Student: How does a small protein grip a patch of exposed hydrocarbon bordered by charges? That is the problem posed by this DUF4388 domain-containing protein from Synechococcales, and the starting point is a 63-residue minibinder.

Target: MQGTLNEIDLRSILRLIELGQRTGQLFVEVYPHQSCGRVLLDKVGYWFFFFVDGKLVYAADQDCGNLRRLQDYLRHHDIAIPLGEIELESLALNHIPEYACLWQLLSKNILTPAQAHRIVLGMVQEVLFDVLSLRQGNFVFALGSALEPPLTSFAITPY

Starting binder: RERESSAERKVRKLLELILFFFADDDDDGIPFFAKIKKNNGEVVVTLEVKKGNKRKYYVFRFD

The two are predicted to dock like this:
């Protein structure tokens, strides 16, 4: 399923995904000269949203390949990352290294489920704040699990 | 000529999304009822969705 944010706003799309209880991935992109809202673009901007049973379980922007956002959230919650326990090579092979790292921290009991939920909620809210101001852009929604294992298992269970 | 094609196109896209997200490959999908009202160049779509024992309403407005 694809379209433009000029035809239908992102808030309505997110609402329809929730009401339809769909599992999949929403991709949003904006070209440089389609500037709108509070986003200033020198290049194509893009964002990803992941849904399980209509619930938004994760979101990231084009910079999700590094761990700076995750480190900032962990520091904000007074959580130290035991770097010796993180399998950095498996993160580099993942399409979404940040989410893979969250999964490792949770699976090793470095994060509680409540802490992981708060961090992910903050990350989702941060991306939504940027994207909900868009008045133009393209969207694509793909049904089914778009995350590599084990991330698809994590997306099913965080609640 | 489709002077109202902008609003009609937006409504058509909304309906396409509703049908897409509320359908299931194996099931009838999620029950819904949509009302379309045209008032003075504005088109209002009211979507009623039954979720469990509750009904939820969502309103879409197009100029």
């Amino acid at each position: 399923m694809q379209g433009t944010l000029n035809e239908i706003d992102l808030r309505s799309i997110l609402r329809l995904i929730e009401l339809g209880q769909r599992t999949g991935q929403l991709f949003v992109e904006v070209y440089p000269h389609q500037s709108c809202g509070r986003v200033l673009l020198d290049k194509v901007g893009y964002w990803f949203f992941f849904f399980v049973d209509g619930k938004l379980v994760y979101a990231a922007d084009q910079d999700c390949g590094n761990l700076r956002r995750l480190q900032d959230y962990l520091r904000h919650h007074d959580i130290a990352i035991p770097l010796g326990e993180i399998e950095l090579e498996s993160l580099a092979l993942n399409h979404i290294p940040e989410y893979a790292c969250l999964w490792q921290l949770l699976s090793k009991n470095i994060l509680t489920p409540a802490q992981a939920h708060r961090i992910v909620l903050g990350m989702v809210q941060e991306v939504l704040f940027d994207v909900l101001s868009l008045r133009q852009g393209n969207f694509v929604f793909a049904l089914g699990s778009a995350l590599e294992p084990p991330l698809t298992s994590f997306a099913i269970t965080p609640y | 000529r489709e002077r109202e094609s902008s609003a009609e196109r937006k409504v058509r896209k909304l309906l396409e999304l509703i049908l897409f997200f509320f359908a299931d490959d194996d099931d009838d999908g999620i029950p819904f009822f949509a009302k379309i009202k045209k008032n003075n160049g504005e088109v209002v779509v009211t979507l009623e969705v039954k979720k469990g024992n509750k009904r939820k309403y969502y309103v879409f407005r197009f100029d």

Tutor: It has to cover the nonpolar surface without stranding the charges. The target offers L16, I17 and L19 on a helix, I8 on a loop, and M1, F139, F141 and L143 on strands, with E7, R15 and R22 nearby. The binder meets them mainly with its first helix, helped by a loop and a strand. All the structures and changes in binding here come from computation, not measurement. Substitutions always refer to the binder, and each candidate is compared with the template, the best design so far.

Student: The binder's helical L17 nestles among target M1, I8, L16 and F139. What does L17F do?

Tutor: It brings a large predicted loss, and the candidate cannot be placed reliably on the target. Phenylalanine is hydrophobic too, but its broad, rigid ring probably does not fit the space.

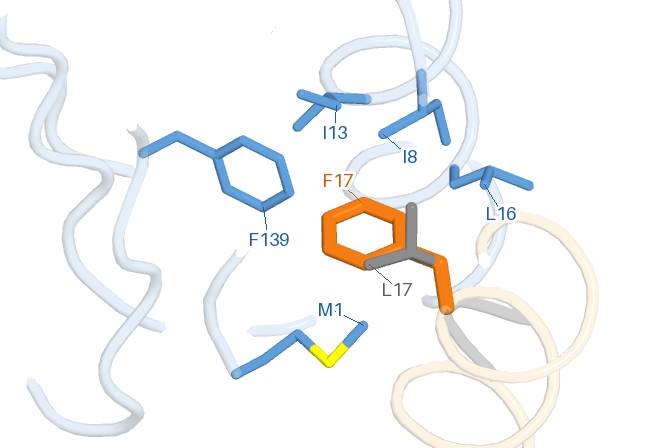
L17F beside target M1, I8, L16 and F139, with the old side chain gray, the new one orange and target residues blue. The close-ups each come from a single predicted structure, whose polar contacts are dashed; the text counts only contacts that most of the models share.

Student: What about E8K/D25R/I30V/V59T? Of these, only the loop residue I30 has a steady contact, with target G20.

Tutor: Predicted binding is reduced, and the pose is uncertain. Valine may reach the target less well, but two charge reversals and a strand change come with it, so the cause is unresolved.

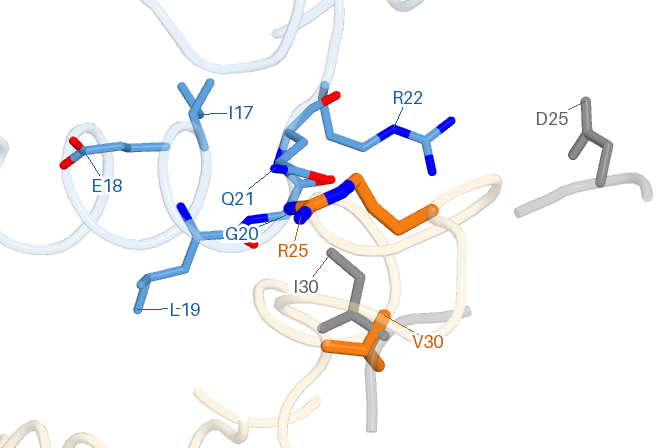
D25R and I30V, overlaid on the template's pose, near target L19, G20, Q21 and R22.

Student: Helical K13 hydrogen-bonds to the backbone of target Q2 and lies against E7. How does K13R fare?

Tutor: Predicted binding is essentially unchanged. Arginine keeps both contacts and adds a salt bridge to E7, while binder D24 pairs with target R22 and binder F62 meets target I8. Exposed ion pairs compete with water, which may be why they add so little. The template keeps lysine.

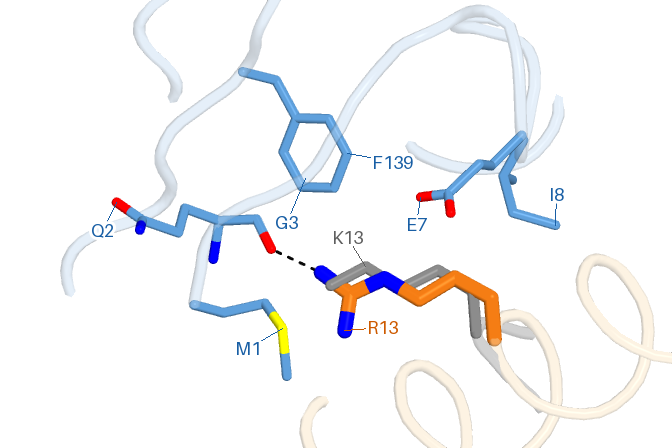
K13R with target M1, Q2, E7 and I8.

Student: Take I18A/F21I/A23E/F60Y. In the helix, I18 touches target L16, and F21 sits among L16, I17, R22 and F141. The backbone of loop residue A23 bonds to target R22, and strand residue F60 rests on S12.

Tutor: The result is a predicted loss, with no dependable arrangement to inspect. Shrinking both I18 and F21 plausibly uncovers the hydrophobic patch, though the other substitutions could contribute.

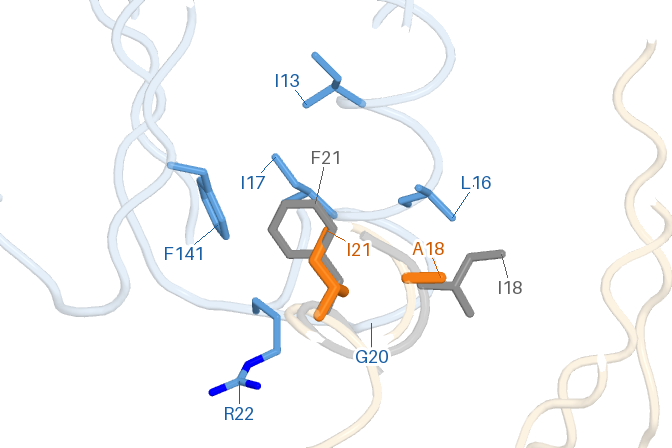
F21I and I18A with target L16, I17, R22 and F141.

Student: And R9E/K13L/I18Q/F21Y, all in the helix? R9 grazes target E7, K13 bonds to Q2, and I18 and F21 cover L16.

Tutor: Predicted binding is sharply reduced, and the placement is doubtful. Several explanations compete: glutamate brings a like charge toward target E7, leucine cannot make lysine's hydrogen bond, and glutamine and tyrosine put polar groups on a greasy surface.

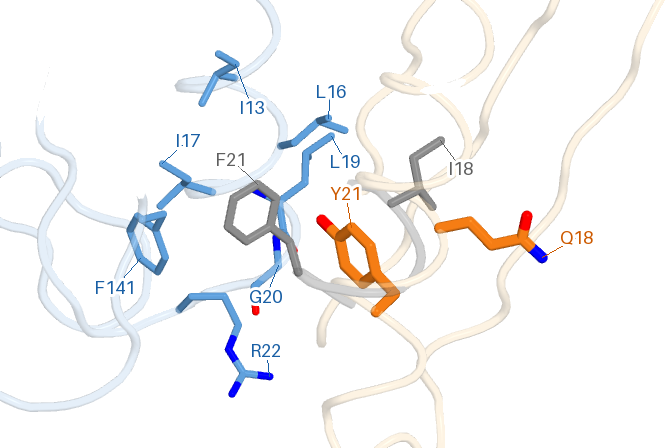
F21Y and I18Q, overlaid on the template's pose, near target L16, I17, R22 and F141.

Student: What happens with I30G alone, at the loop contact with target G20?

Tutor: There is a predicted loss, and no clear pose emerges. Glycine removes the side chain and frees the backbone, so I suspect a lost contact, a looser loop, or both.

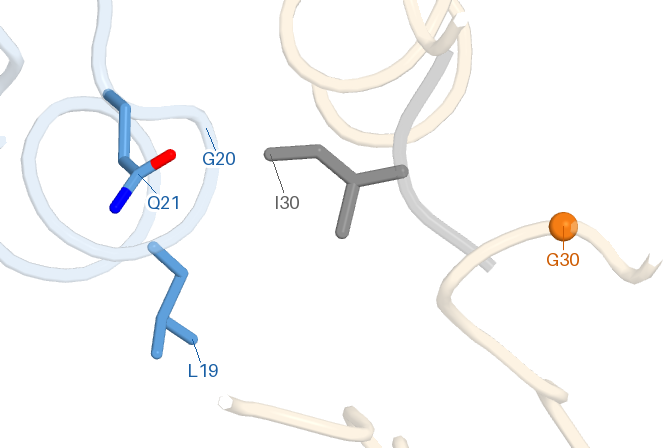
I30G, overlaid on the template's pose, near target L19, G20 and Q21.

Student: Consider E16S/F20M/D24E/F60W. Helical F20 lies on target M1, F141 and L143, and F60 on S12. E16 and D24 only brush target M1 and R22, respectively.

Tutor: Predicted binding is greatly reduced, leaving the geometry unsettled. Methionine lacks the flat ring that covers the target's strands, and tryptophan may crowd S12, but neither is tested alone.

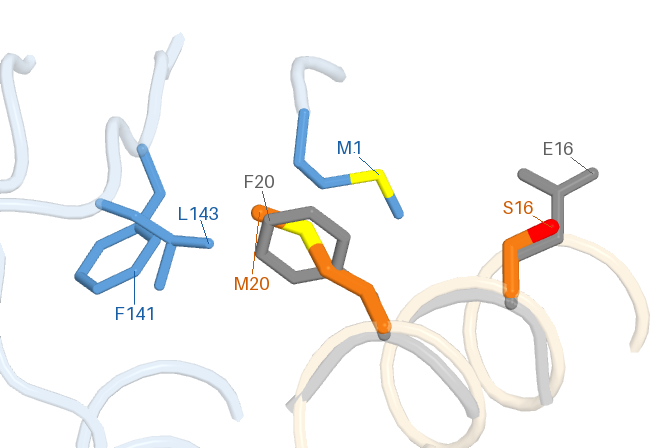
F20M and E16S with target M1, F141 and L143.

Student: How about K13R/E16D/A23M/F62M? K13 and A23 make the hydrogen bonds to target Q2 and R22, while E16 skims M1 and strand residue F62 skims E7.

Tutor: This gives a predicted loss without a trustworthy pose. K13R is neutral alone, so suspicion falls on the others or the combination. Aspartate, for instance, suits a helix less well than glutamate.

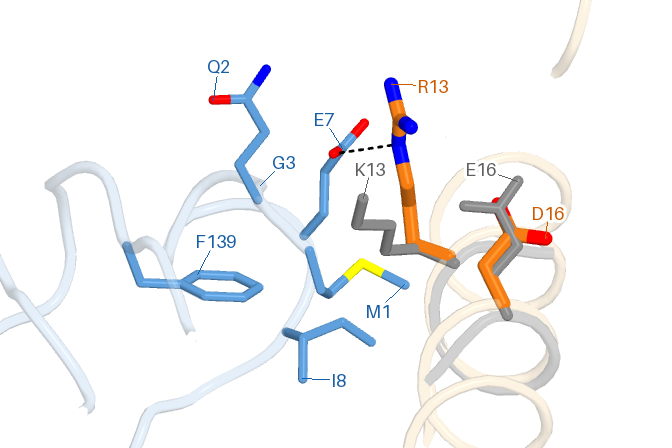
K13R and E16D with target M1, Q2, E7 and I8.

Student: Y58, on the binder's third strand, leans on target R15. What does Y58A do?

Tutor: Predicted binding is improved, and this becomes the template. Alanine makes only glancing contact with target R15 and L19, but binder V49 and K56 now reach L19, and binder K51 reaches Q21. Binder I18 eases away from target L16. Removing the ring seems to let the sheet settle against the target's helix.

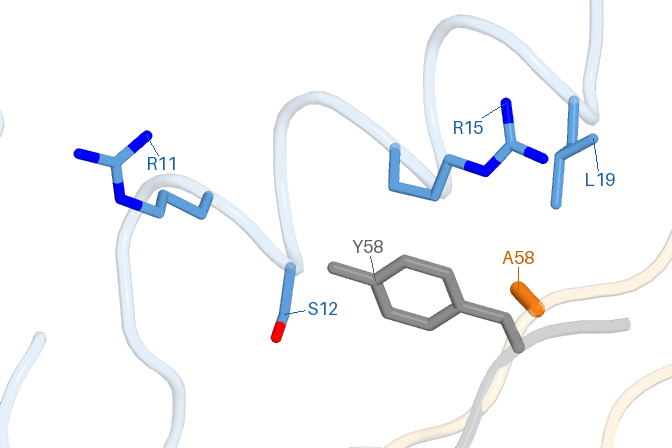
Y58A with target R11, S12, R15 and L19.

Student: L47, on the second strand, lies at the fringe of target L16 and L19. What about L47A?

Tutor: The predicted loss is large, and the pose becomes unreliable. Such light contacts do not explain that. Leucine may support the binder's own core, holding sheet and helix together.

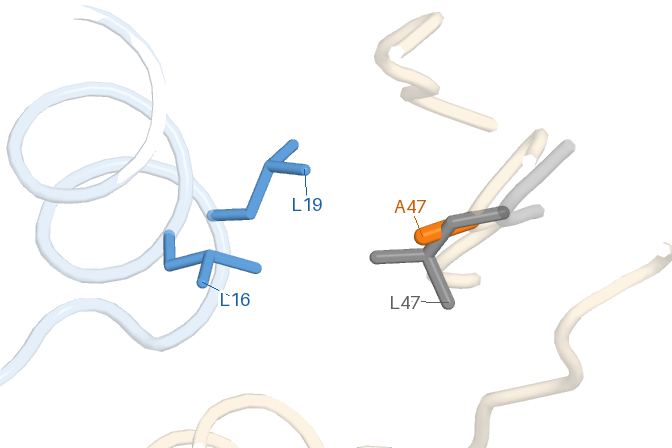
L47A with target L16 and L19.

Student: Next is I18V/F21L/L47R/Y57F. I18 and L47 lightly touch target L16, F21 sits in its hydrophobic cluster, and the backbone of strand residue Y57 bonds to target R15.

Tutor: Predicted binding is heavily reduced, with no convincing placement. Arginine at 47 could disturb the same packing that alanine may weaken, and leucine at 21 gives up the ring. Their effects cannot be separated.

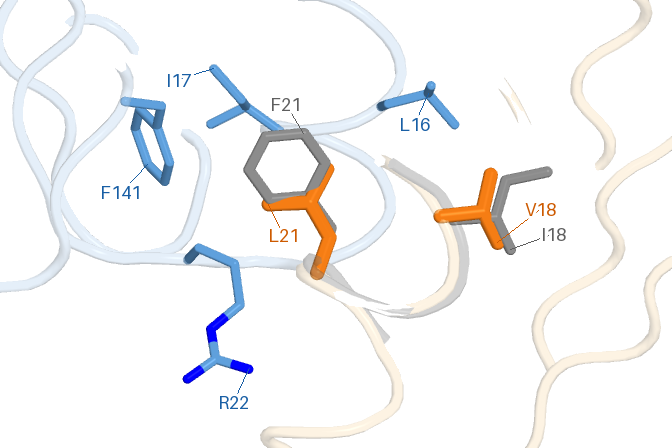
F21L and I18V with target L16, I17, R22 and F141.

Student: What does D25R do by itself? That loop aspartate has no lasting contact with the target.

Tutor: It yields a predicted gain and joins Y58A in the template. Arginine has no lasting contact either, so contacts offer no explanation. Perhaps it eases repulsion within the binder's aspartate-rich loop. Its earlier appearance in a losing combination evidently says little about its own effect.

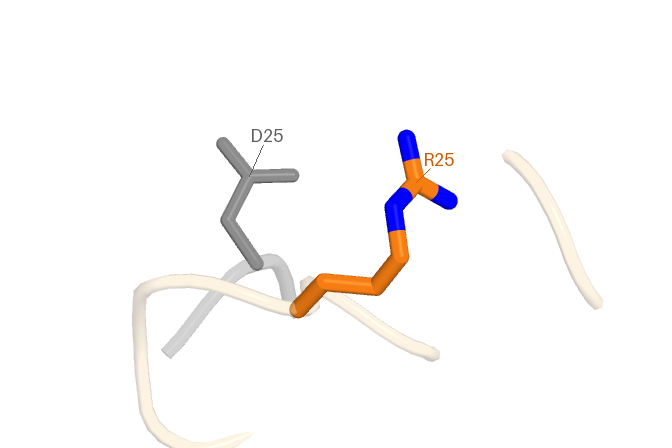
D25R, with no target residue close enough to be drawn.

Student: What about Y57L, where the binder's backbone bonds to target R15?

Tutor: Predicted binding stays about the same, and the template keeps tyrosine. The hydrogen bond survives, as might be expected when it does not involve the binder's side chain.

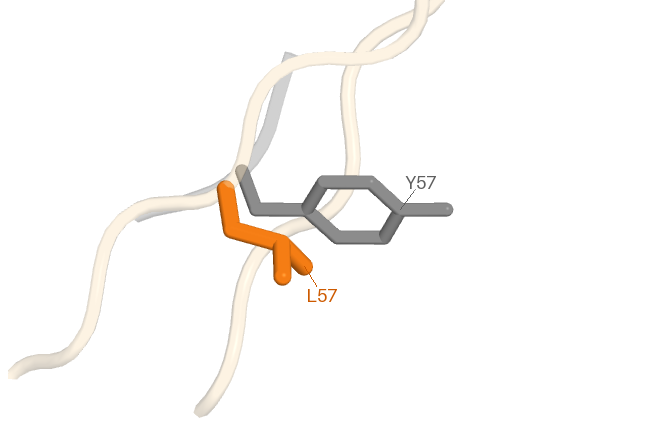
Y57L, with no target residue near enough to be shown.

Student: And Y57V, at that same backbone contact?

Tutor: Again predicted binding is practically unchanged, so tyrosine stays. Valine merely grazes target R15, and the hydrogen bond drops out. Neither the ring nor that bond appears essential.

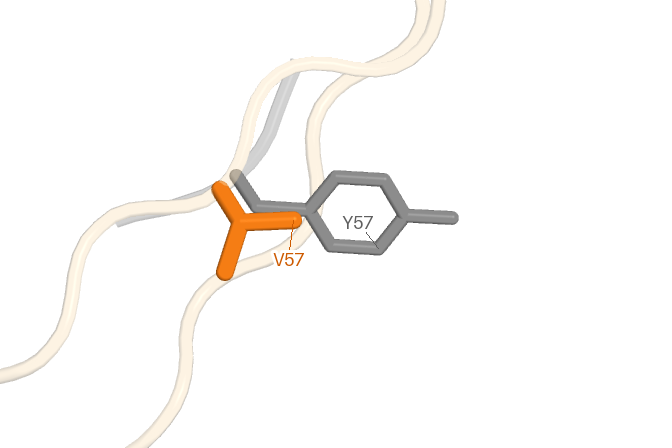
Y57V, with no target residue within drawing range.

Student: Take L14F/F21W/A58L/F62I. Helical L14 touches target I8, and F21 sits among L16, I17, R22 and F141. A58 is just within reach of target R15 and L19, and F62 of E7.

Tutor: A large predicted loss follows, and the pose is in doubt. Positions 14, 21 and 58 all grow, so crowding is plausible. Leucine at 58 may undo the room that alanine makes, although nothing here isolates it.

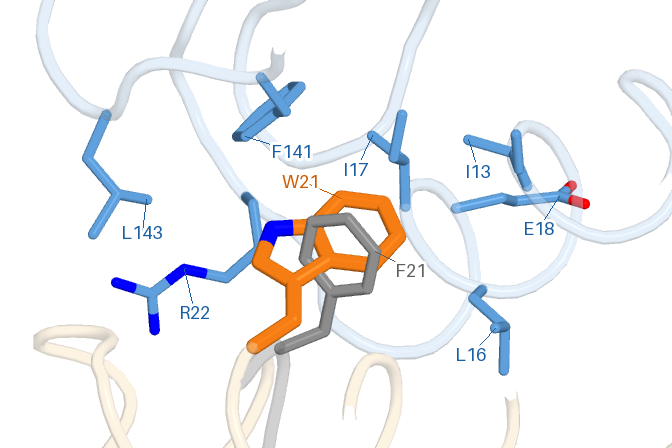
F21W, overlaid on the template's pose, near target L16, I17, R22 and F141.

Student: What about K10R/L17A/F32Y/K56D? Helical K10 lies against target E7, and L17 among M1, I8, L16 and F139. On the strands, K56 touches target L19, and F32 has no regular target contact.

Tutor: Predicted binding is improved, and all four substitutions enter the template. D56 forms a salt bridge with target R15 while still touching L19. R10 stays against E7, Y32 remains off the interface, and A17 retains only M1. Meanwhile binder K13 reaches target I8, I18 regains L16, and F21 adds M1.

The acid complements R15 where lysine would repel it, and the small alanine may let the helix reseat, consistent with phenylalanine being too bulky there. No single substitution can take the credit, though.

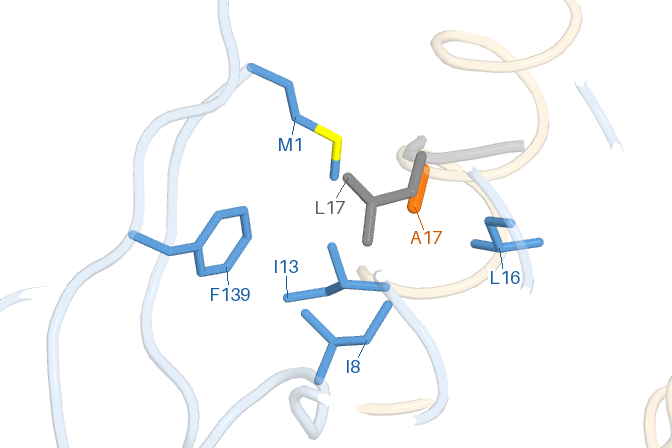
L17A with target M1, I8, L16 and F139.

Student: Which design comes out best overall?

Tutor: That one, carrying K10R/L17A/D25R/F32Y/K56D/Y58A. It shows a large predicted gain over the start, with a confidently modelled interface. In this complex, binder R25 does reach the target, hydrogen-bonding to the backbone of G20 and lying against R22 despite their like charges.

Final binder: RERESSAERRVRKLLEAILFFFADRDDDGIPYFAKIKKNNGEVVVTLEVKKGNKRDYAVFRFD

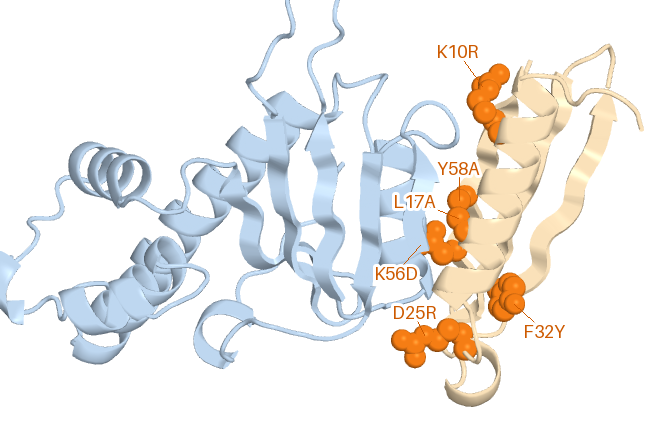
The final complex, with the target pale blue, the binder pale orange and the side chains that differ from the start as orange spheres.

Student: So what does this target want from a binder?

Tutor: The predictions favor a hydrophobic helix face, with binder F20 over target M1, F141 and L143, F21 among L16, I17 and F141, I18 on L16, and F22 on L19 and G20. Every candidate replacing I18, F20 or F21 shows a predicted loss, though always with other substitutions present. Beside the helix, they favor a small residue at 58, apparently letting binder V49 and K51 approach target L19, with F60 on S12 and L16.

At the rim, the favored design sets positive side chains at 10 and 13 near target E7, an acid at 56 opposite R15, and arginine at 25. Position 57 accepts tyrosine, leucine or valine. The predictions argue against enlarging position 17 to phenylalanine or stripping the side chains from I30 and L47, even where the target contact looks small.